# Redesigning a minibinder for a DUF4258 domain-containing protein from Oribacterium

Target sequence: MDLTDIIGFSDSDRILISQHAKNRMFERSINLEDILSCLAECDIIAKYEDDKPFPSCLVLGKDKHGKAIHIVISKNEGYIYLITAYYPNDEIWKEGYRERR

Starting binder: GESEEERKARLMREATDAALAFVREMKRAGKVKNPSELDDLVDQFLLDDFAKNGGNIMEYVLALSEDEPGYRKKLEEAYESA

Predicted complex (target, then binder):
């Protein structure tokens, strides 16, 4: 999955959200607009090429308010599978939220 | 060989054991003050480590969804006991 498969993605009808992701979004007050904001302009910071049934990746972007957000997604046949989303924690991620401490 | 169901159960057990060990380590290092942070820390750290070591993120996440409260209770117990 390459950045060109993700950046500028705006079709909310083509986002499939796992129950885990729904629970986390609810708890973290992350809305679909935050997800779409991130996917519109993001960087892939980890690729999980061997993940199944489809490769997945971790992306870094900004929510609708400009706050850094991490999203784990997979893509197949024009659909994006939202696996989880969270705001990166400073105890785990270095400044900039691209690298682990 | 191992069936697909047995493989998923084994991977889930291994991931859960790793999550519990991680939670204990984070508490002993003074990096977690509230058990309410545990899910978030596990999502951020363990999923990446798990996937890079041949784990299956989607299968792990789907399995968690079947008993999320039980999973969270295990994390909290590991935190309290550390």
């Amino acid at each position: 999955m390459d950045l060109t498969d993700i950046i500028g993605f705006s079709d909310s009808d083509r986002i499939l959200i796992s129950q885990h992701a729904k629970n986390r979004m609810f708890e973290r007050s992350i809305n679909l607009e935050d997800i779409l904001s991130c996917l519109a302009e993001c960087d892939i910071i980890a690729k999980y090429e061997d993940d199944k049934p489809f490769p997945s990746c971790l992306v870094l972007g900004k929510d609708k308010h400009g706050k850094a957000i991490h999203i784990v997604i997979s893509k197949n046949e024009g659909y994006i599978y939202l696996i989880t989303a969270y705001y990166p924690n400073d105890e785990i991620w270095k400044e900039g939220y691209r690298e682990r401490r | 060989g191992e069936s697909e169901e047995e493989r998923k159960a084994r991977l889930m057990r291994e991931a859960t054991d790793a999550a519990l060990a991680f939670v204990r380590e984070m508490k002993r290092a003074g990096k977690v003050k509230n058990p309410s942070e545990l899910d978030d820390l596990v999502d951020q750290f363990l999923l990446d480590d798990f996937a890079k070591n041949g784990g299956n993120i989607m299968e792990y996440v789907l399995a968690l969804s079947e008993d999320e409260p039980g999973y969270r209770k295990k994390l909290e117990e590991a935190y309290e006991s550390a």

All structures and binding outcomes here were computed, and none was measured experimentally.

## 1. D40S

The D40S swap, in the binder's second helix, scored above the starting design and became the reference. The aspartate had formed a salt bridge with target R28, whereas serine only grazed R28 and Y86. Binder D39 took over the bridge, so one of these adjacent carboxylates may have been enough for the arginine.

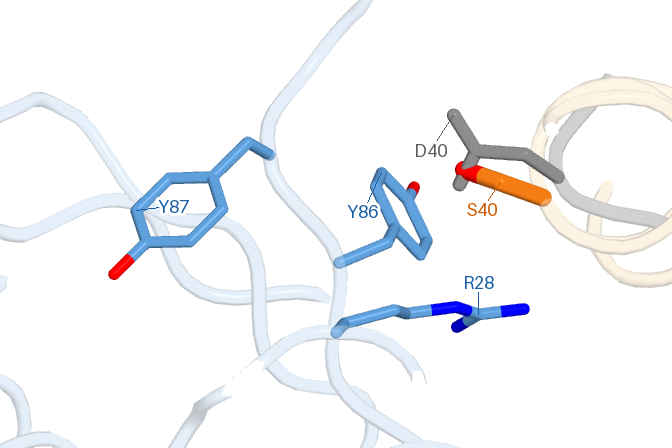
D40S near target R28, Y86 and Y87, with the old side chain gray, the new one orange and target residues blue. Dashes in these pictures mark polar contacts in a single prediction; only those that persist from model to model count as bonds in the text.

## 2. N56S

With N56S, in the loop before helix 3, the modelled interface improved, and the swap was kept. Serine preserved the hydrogen bond to the target's K52 backbone but gave up asparagine's packing against that residue. Binder I57 gained contact with target V72, while binder D43 lost its bridge to R24. A smaller side chain perhaps let the loop settle better.

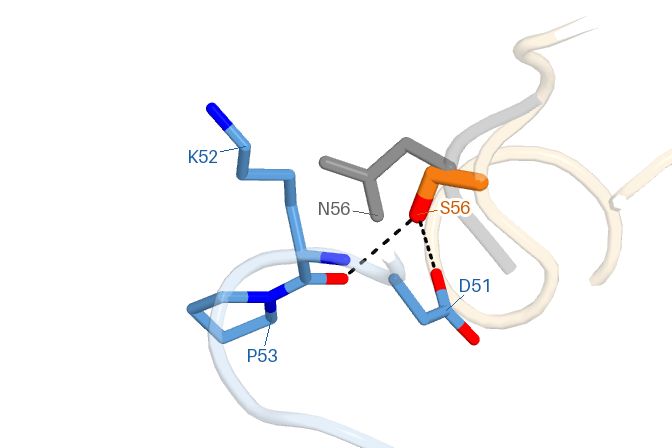
N56S beside target D51, K52 and P53.

## 3. E68D

E68D, in helix 4, scored about level with the reference and was not adopted. Both acids formed a salt bridge with target R24, suggesting that this pairing tolerated a shorter side chain.

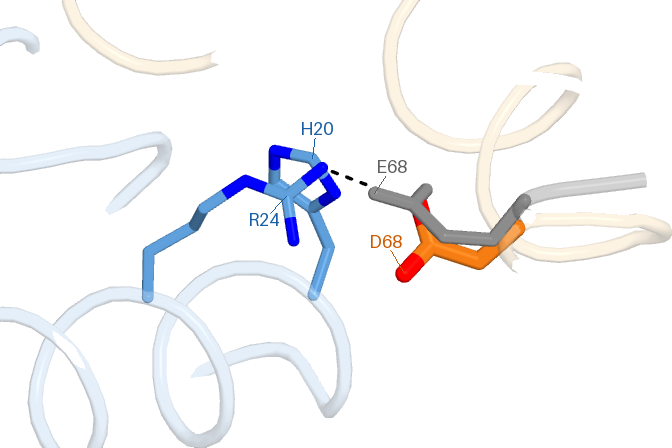
E68D with target H20 and R24.

## 4. L41A

L41A, in helix 2, was predicted to bind far more weakly than the reference. Leucine had rested against target N89 and I92, but alanine scarcely reached I92. Salt bridging to target R24 also shifted from binder D39 to D43. The lost nonpolar cover over this target loop was the likeliest cost.

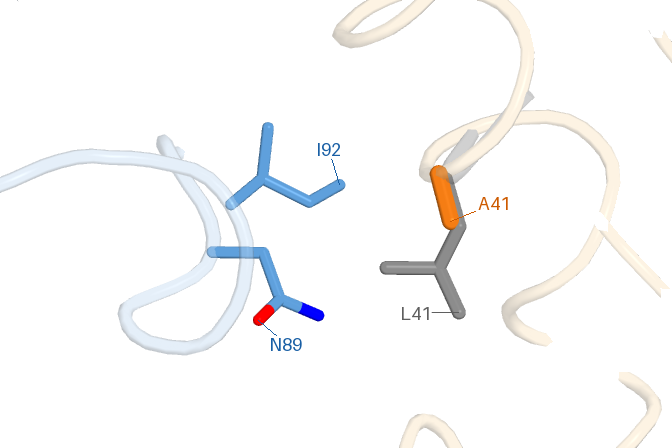
L41A facing target N89 and I92.

## 5. D43E

The helix 2 swap D43E was expected to enhance affinity, making D40S/N56S/D43E the new reference. Glutamate kept the salt bridge to target R28, added hydrogen bonds to H20 and T84, and packed against T84. Its extra methylene apparently brought the carboxylate within reach of these partners, outweighing the loss of binder I57's contact with V72.

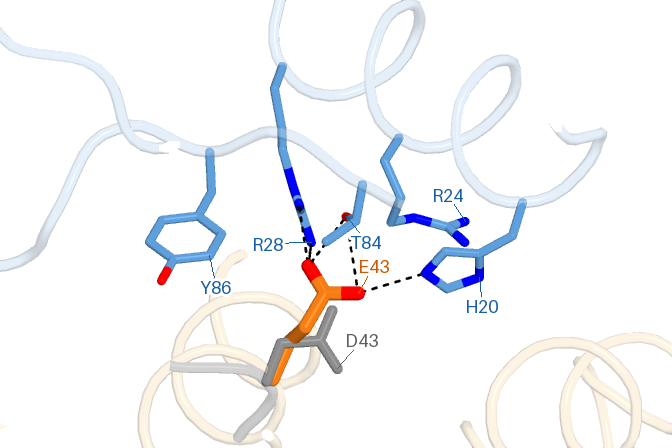
D43E among target H20, R24, R28, T84 and Y86.

## 6. Q44E

The modelled interface deteriorated sharply with Q44E, in helix 2. Glutamine had nestled against target Y86, P88 and I92, hydrogen bonding to W93 and the backbones of Y87 and N89. Glutamate kept most of this but lost the Y87 bond. A carboxylate cannot donate to a backbone carbonyl as an amide can, and enclosing its charge was probably costly too.

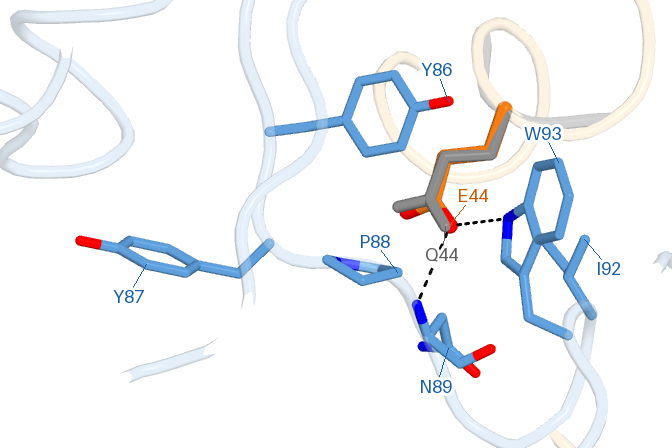
Q44E with target Y86, Y87, P88, N89, I92 and W93.

## 7. K52L

K52L, late in the binder's second helix, was inferior to the reference by the score. Lysine had only brushed target Y48, and leucine made no lasting contact. Elsewhere, binder I57 came off target I83, and the backbone hydrogen bond to target R100 passed from F45 to Q44. The effect may therefore have been indirect.

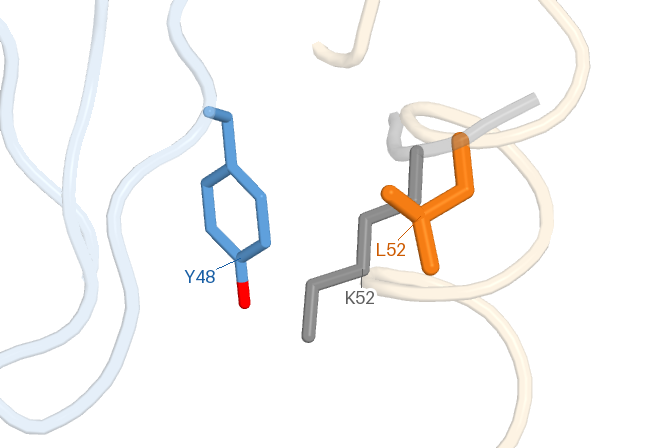
Binder swap K52L near target Y48.

## 8. E43L

E43L scored below the reference. Leucine packed against target T84 and Y86 but could not replace glutamate's salt bridge to R28 or its hydrogen bonds to H20 and T84. Next door, binder Q44 lost its hold on target Y87 and P88. This site seemed to need polar pairing as well as reach.

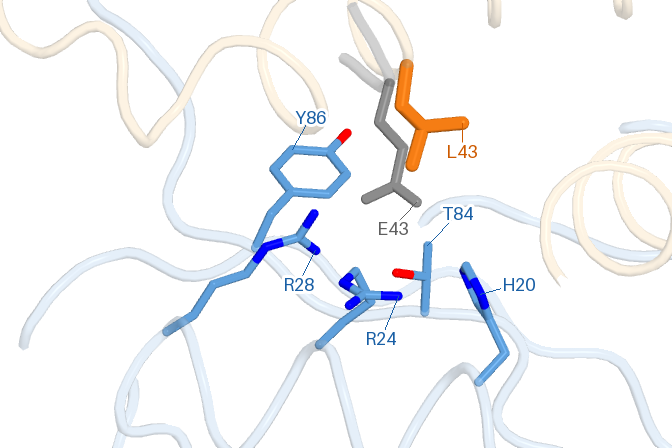
E43L with target H20, R24, R28, T84 and Y86.

## 9. S56E

The binder loop swap S56E was expected to reduce affinity relative to the reference. Glutamate lay against target K52 without forming a salt bridge, and the backbone hydrogen bond made by both serine and asparagine disappeared. That bond appeared to matter more than placing an acid beside the lysine.

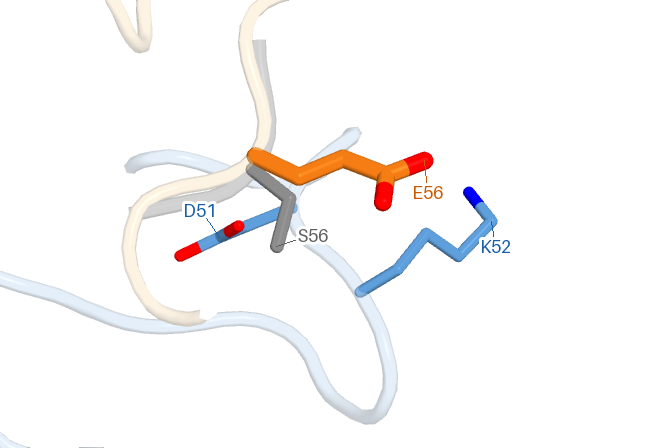
Binder swap S56E beside target D51 and K52.

## 10. D48G

With D48G, in helix 2, the design fell below the reference in score. Aspartate had packed against target Y48 and hydrogen bonded to it, while glycine merely skimmed R100. New contacts from binder L47 to target V72 and Y86 did not compensate. Glycine's low helix propensity may have added to the cost.

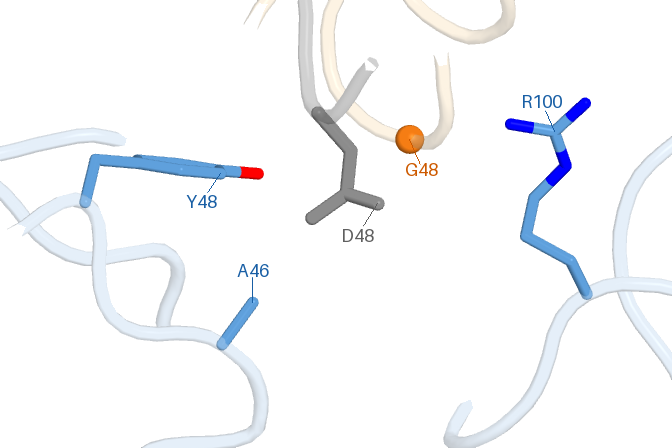
D48G near target A46, Y48 and R100.

## 11. Q44L

Q44L was far inferior to the reference by the score. The variant could not be placed reliably on the target, so no new contacts could be read. Leucine is close to glutamine in size but has no polar tip, and presumably could not satisfy target W93 or the Y87 and N89 backbones.

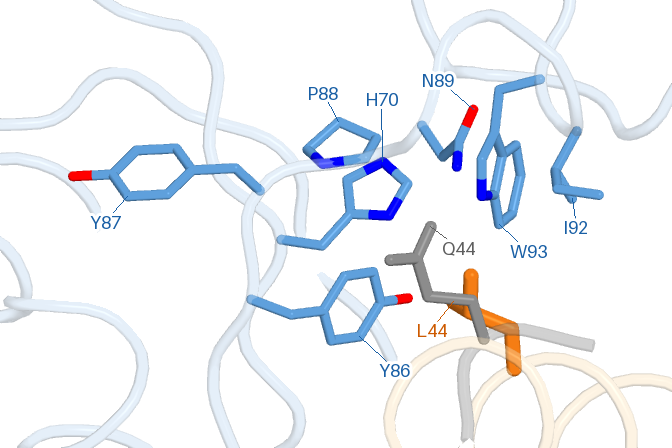
Q44L with target H70, Y86, Y87, P88, N89, I92 and W93.

## 12. Q44V

For Q44V, the prediction was much weaker binding than for the reference. Valine packed against target Y86, I92, W93 and R100 but made none of glutamine's hydrogen bonds. Binder F22, F45 and D48 also lost interactions. Together with the glutamate and leucine variants, this suggested a pocket needing an amide that both donates and accepts hydrogen bonds.

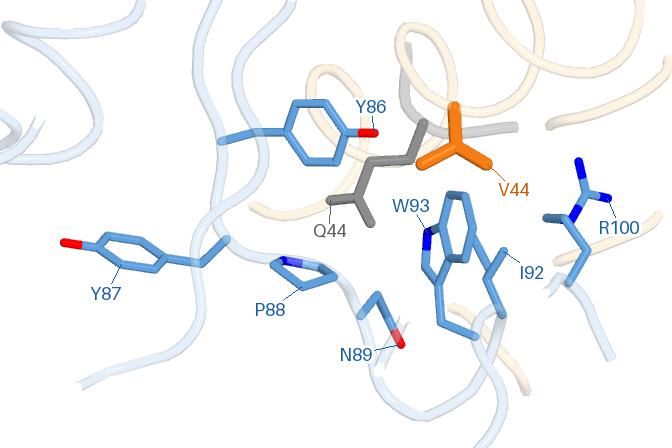
Q44V among target Y86, Y87, P88, N89, I92, W93 and R100.

## 13. I57E

I57E, at the start of helix 3, made the modelled interface deteriorate. Isoleucine had packed against target Y48, D51 and I83, with its backbone hydrogen bonded to D51. Glutamate kept only a glancing contact with D51, and binder D48 lost its grip on Y48. A carboxylate was probably ill suited to a largely nonpolar patch bordered by another acid.

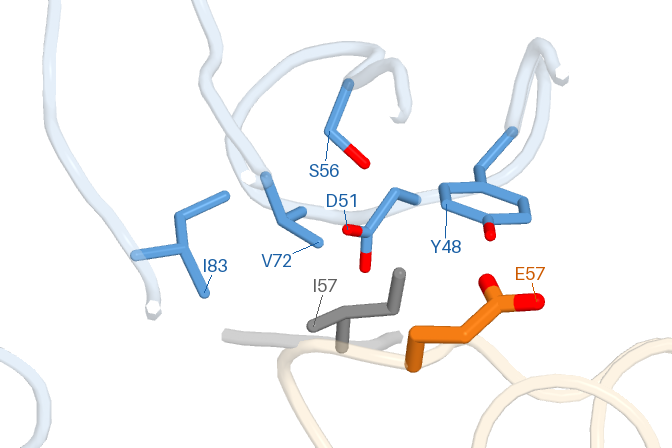
I57E with target Y48, D51, S56, V72 and I83.

## 14. D48N

D48N came out inferior to the reference by the score. Asparagine kept both the hydrogen bond and the packing with target Y48, so the contacts did not explain the drop. Weaker attraction to target R100 was one possibility, although the salt bridge to that arginine in the starting design was already absent from the reference.

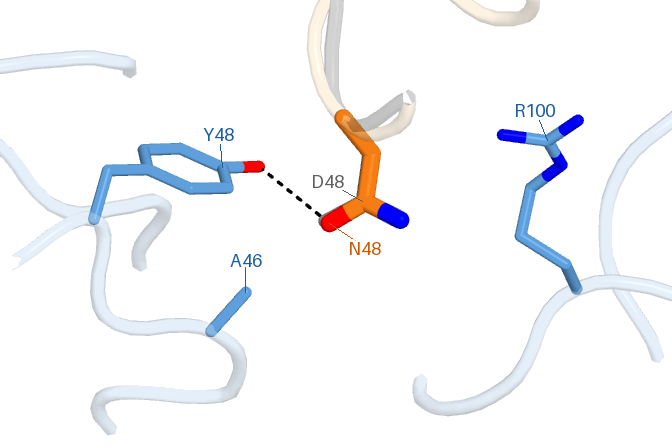
D48N alongside target A46, Y48 and R100.

## 15. V42L

The helix 2 swap V42L scored far below the reference. Neither side chain made persistent contact with the target, and the only loss was binder I57's packing on target I83, which hardly accounted for so large a drop. The bulkier leucine may have disturbed the packing of the binder's own helices.

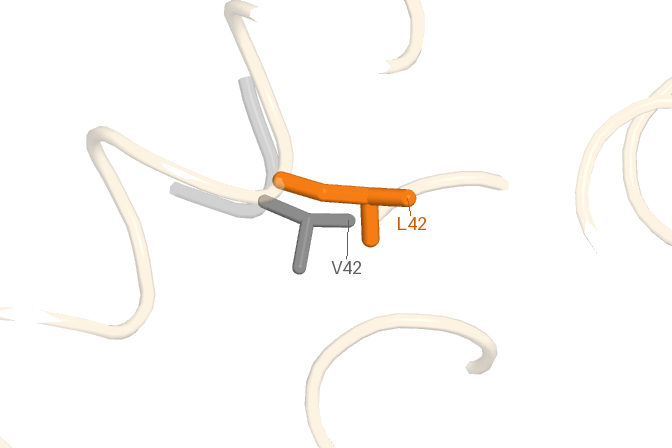
V42L, with no target residue close enough to be drawn.

## 16. A51L

A51L, toward the end of helix 2, was predicted to bind more weakly than the reference. Leucine touched target Y48 as alanine had, but binder D48 no longer packed against that ring, and binder R7 came close to the similarly charged target K52. The added bulk may have nudged the helix out of position.

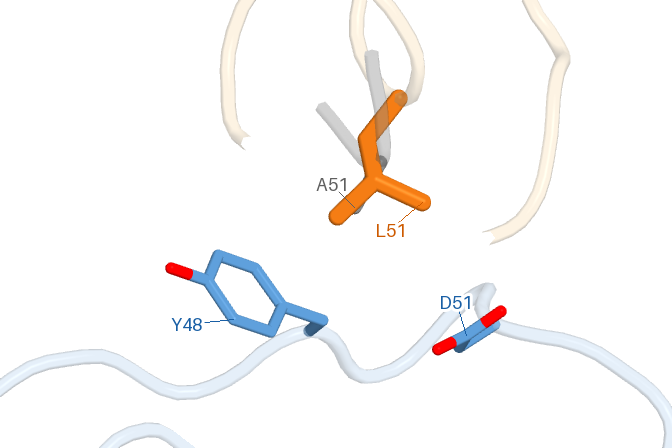
A51L beside target Y48 and D51.

## 17. E43K

E43K was expected to reduce affinity greatly, leaving the reference unchanged. No dependable binding pose emerged. Lysine put a positive charge where glutamate had engaged target H20, R28 and T84, so repulsion from R28 and nearby R24 was a plausible reason.

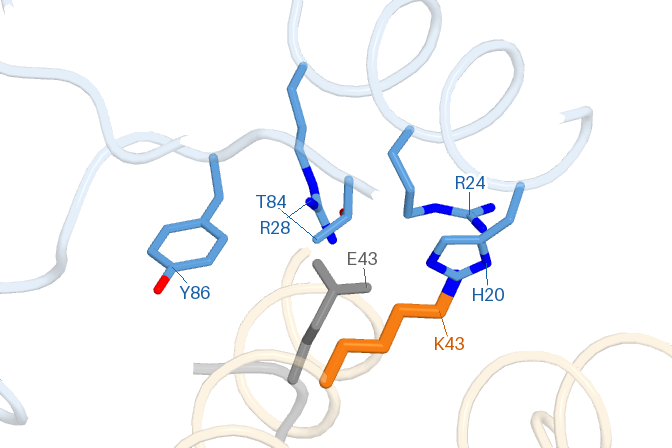
E43K, laid onto the earlier design's pose, with target H20, R24, R28, T84 and Y86.

## What the target wants from a binder

The best design was D40S/N56S/D43E, which scored far above the start and had a confidently predicted interface.

Final binder: GESEEERKARLMREATDAALAFVREMKRAGKVKNPSELDSLVEQFLLDDFAKNGGSIMEYVLALSEDEPGYRKKLEEAYESA

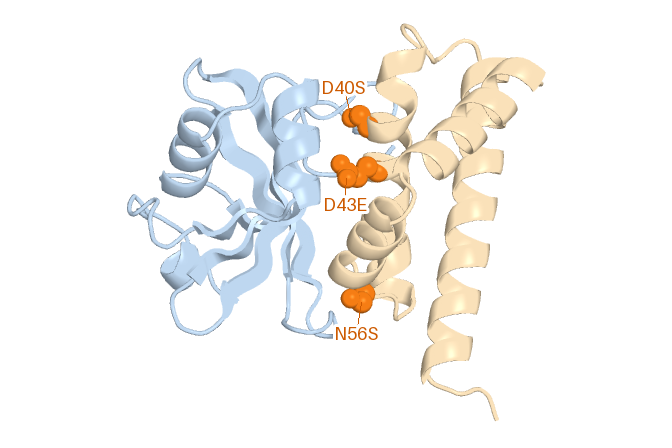
The final complex, with the target pale blue, the binder pale orange and side chains that differ from the start as orange spheres.

The predictions favored an interface centered on binder helix 2. Position 44 needed glutamine to hydrogen bond with target W93 and the Y87 and N89 backbones, and position 41 needed leucine's bulk against N89 and I92. Glutamate did best at 43, reaching target H20, R28 and T84. Binder D39 and an acid of either length at 68 also paired with the target's arginine patch, while position 40 did better as serine.

Around target Y48 and I83, the predictions favored binder D48, a small alanine at 51 and a nonpolar isoleucine at 57, with serine at 56 bonding to the target's K52 backbone. They argued against acidic or aliphatic replacements at 44, lysine or leucine at 43, glutamate at 56 or 57, and removing the charge at 48. Leucine at binder positions 42, 51 or 52 was also disfavored, even where the original residue had little or no contact with the target.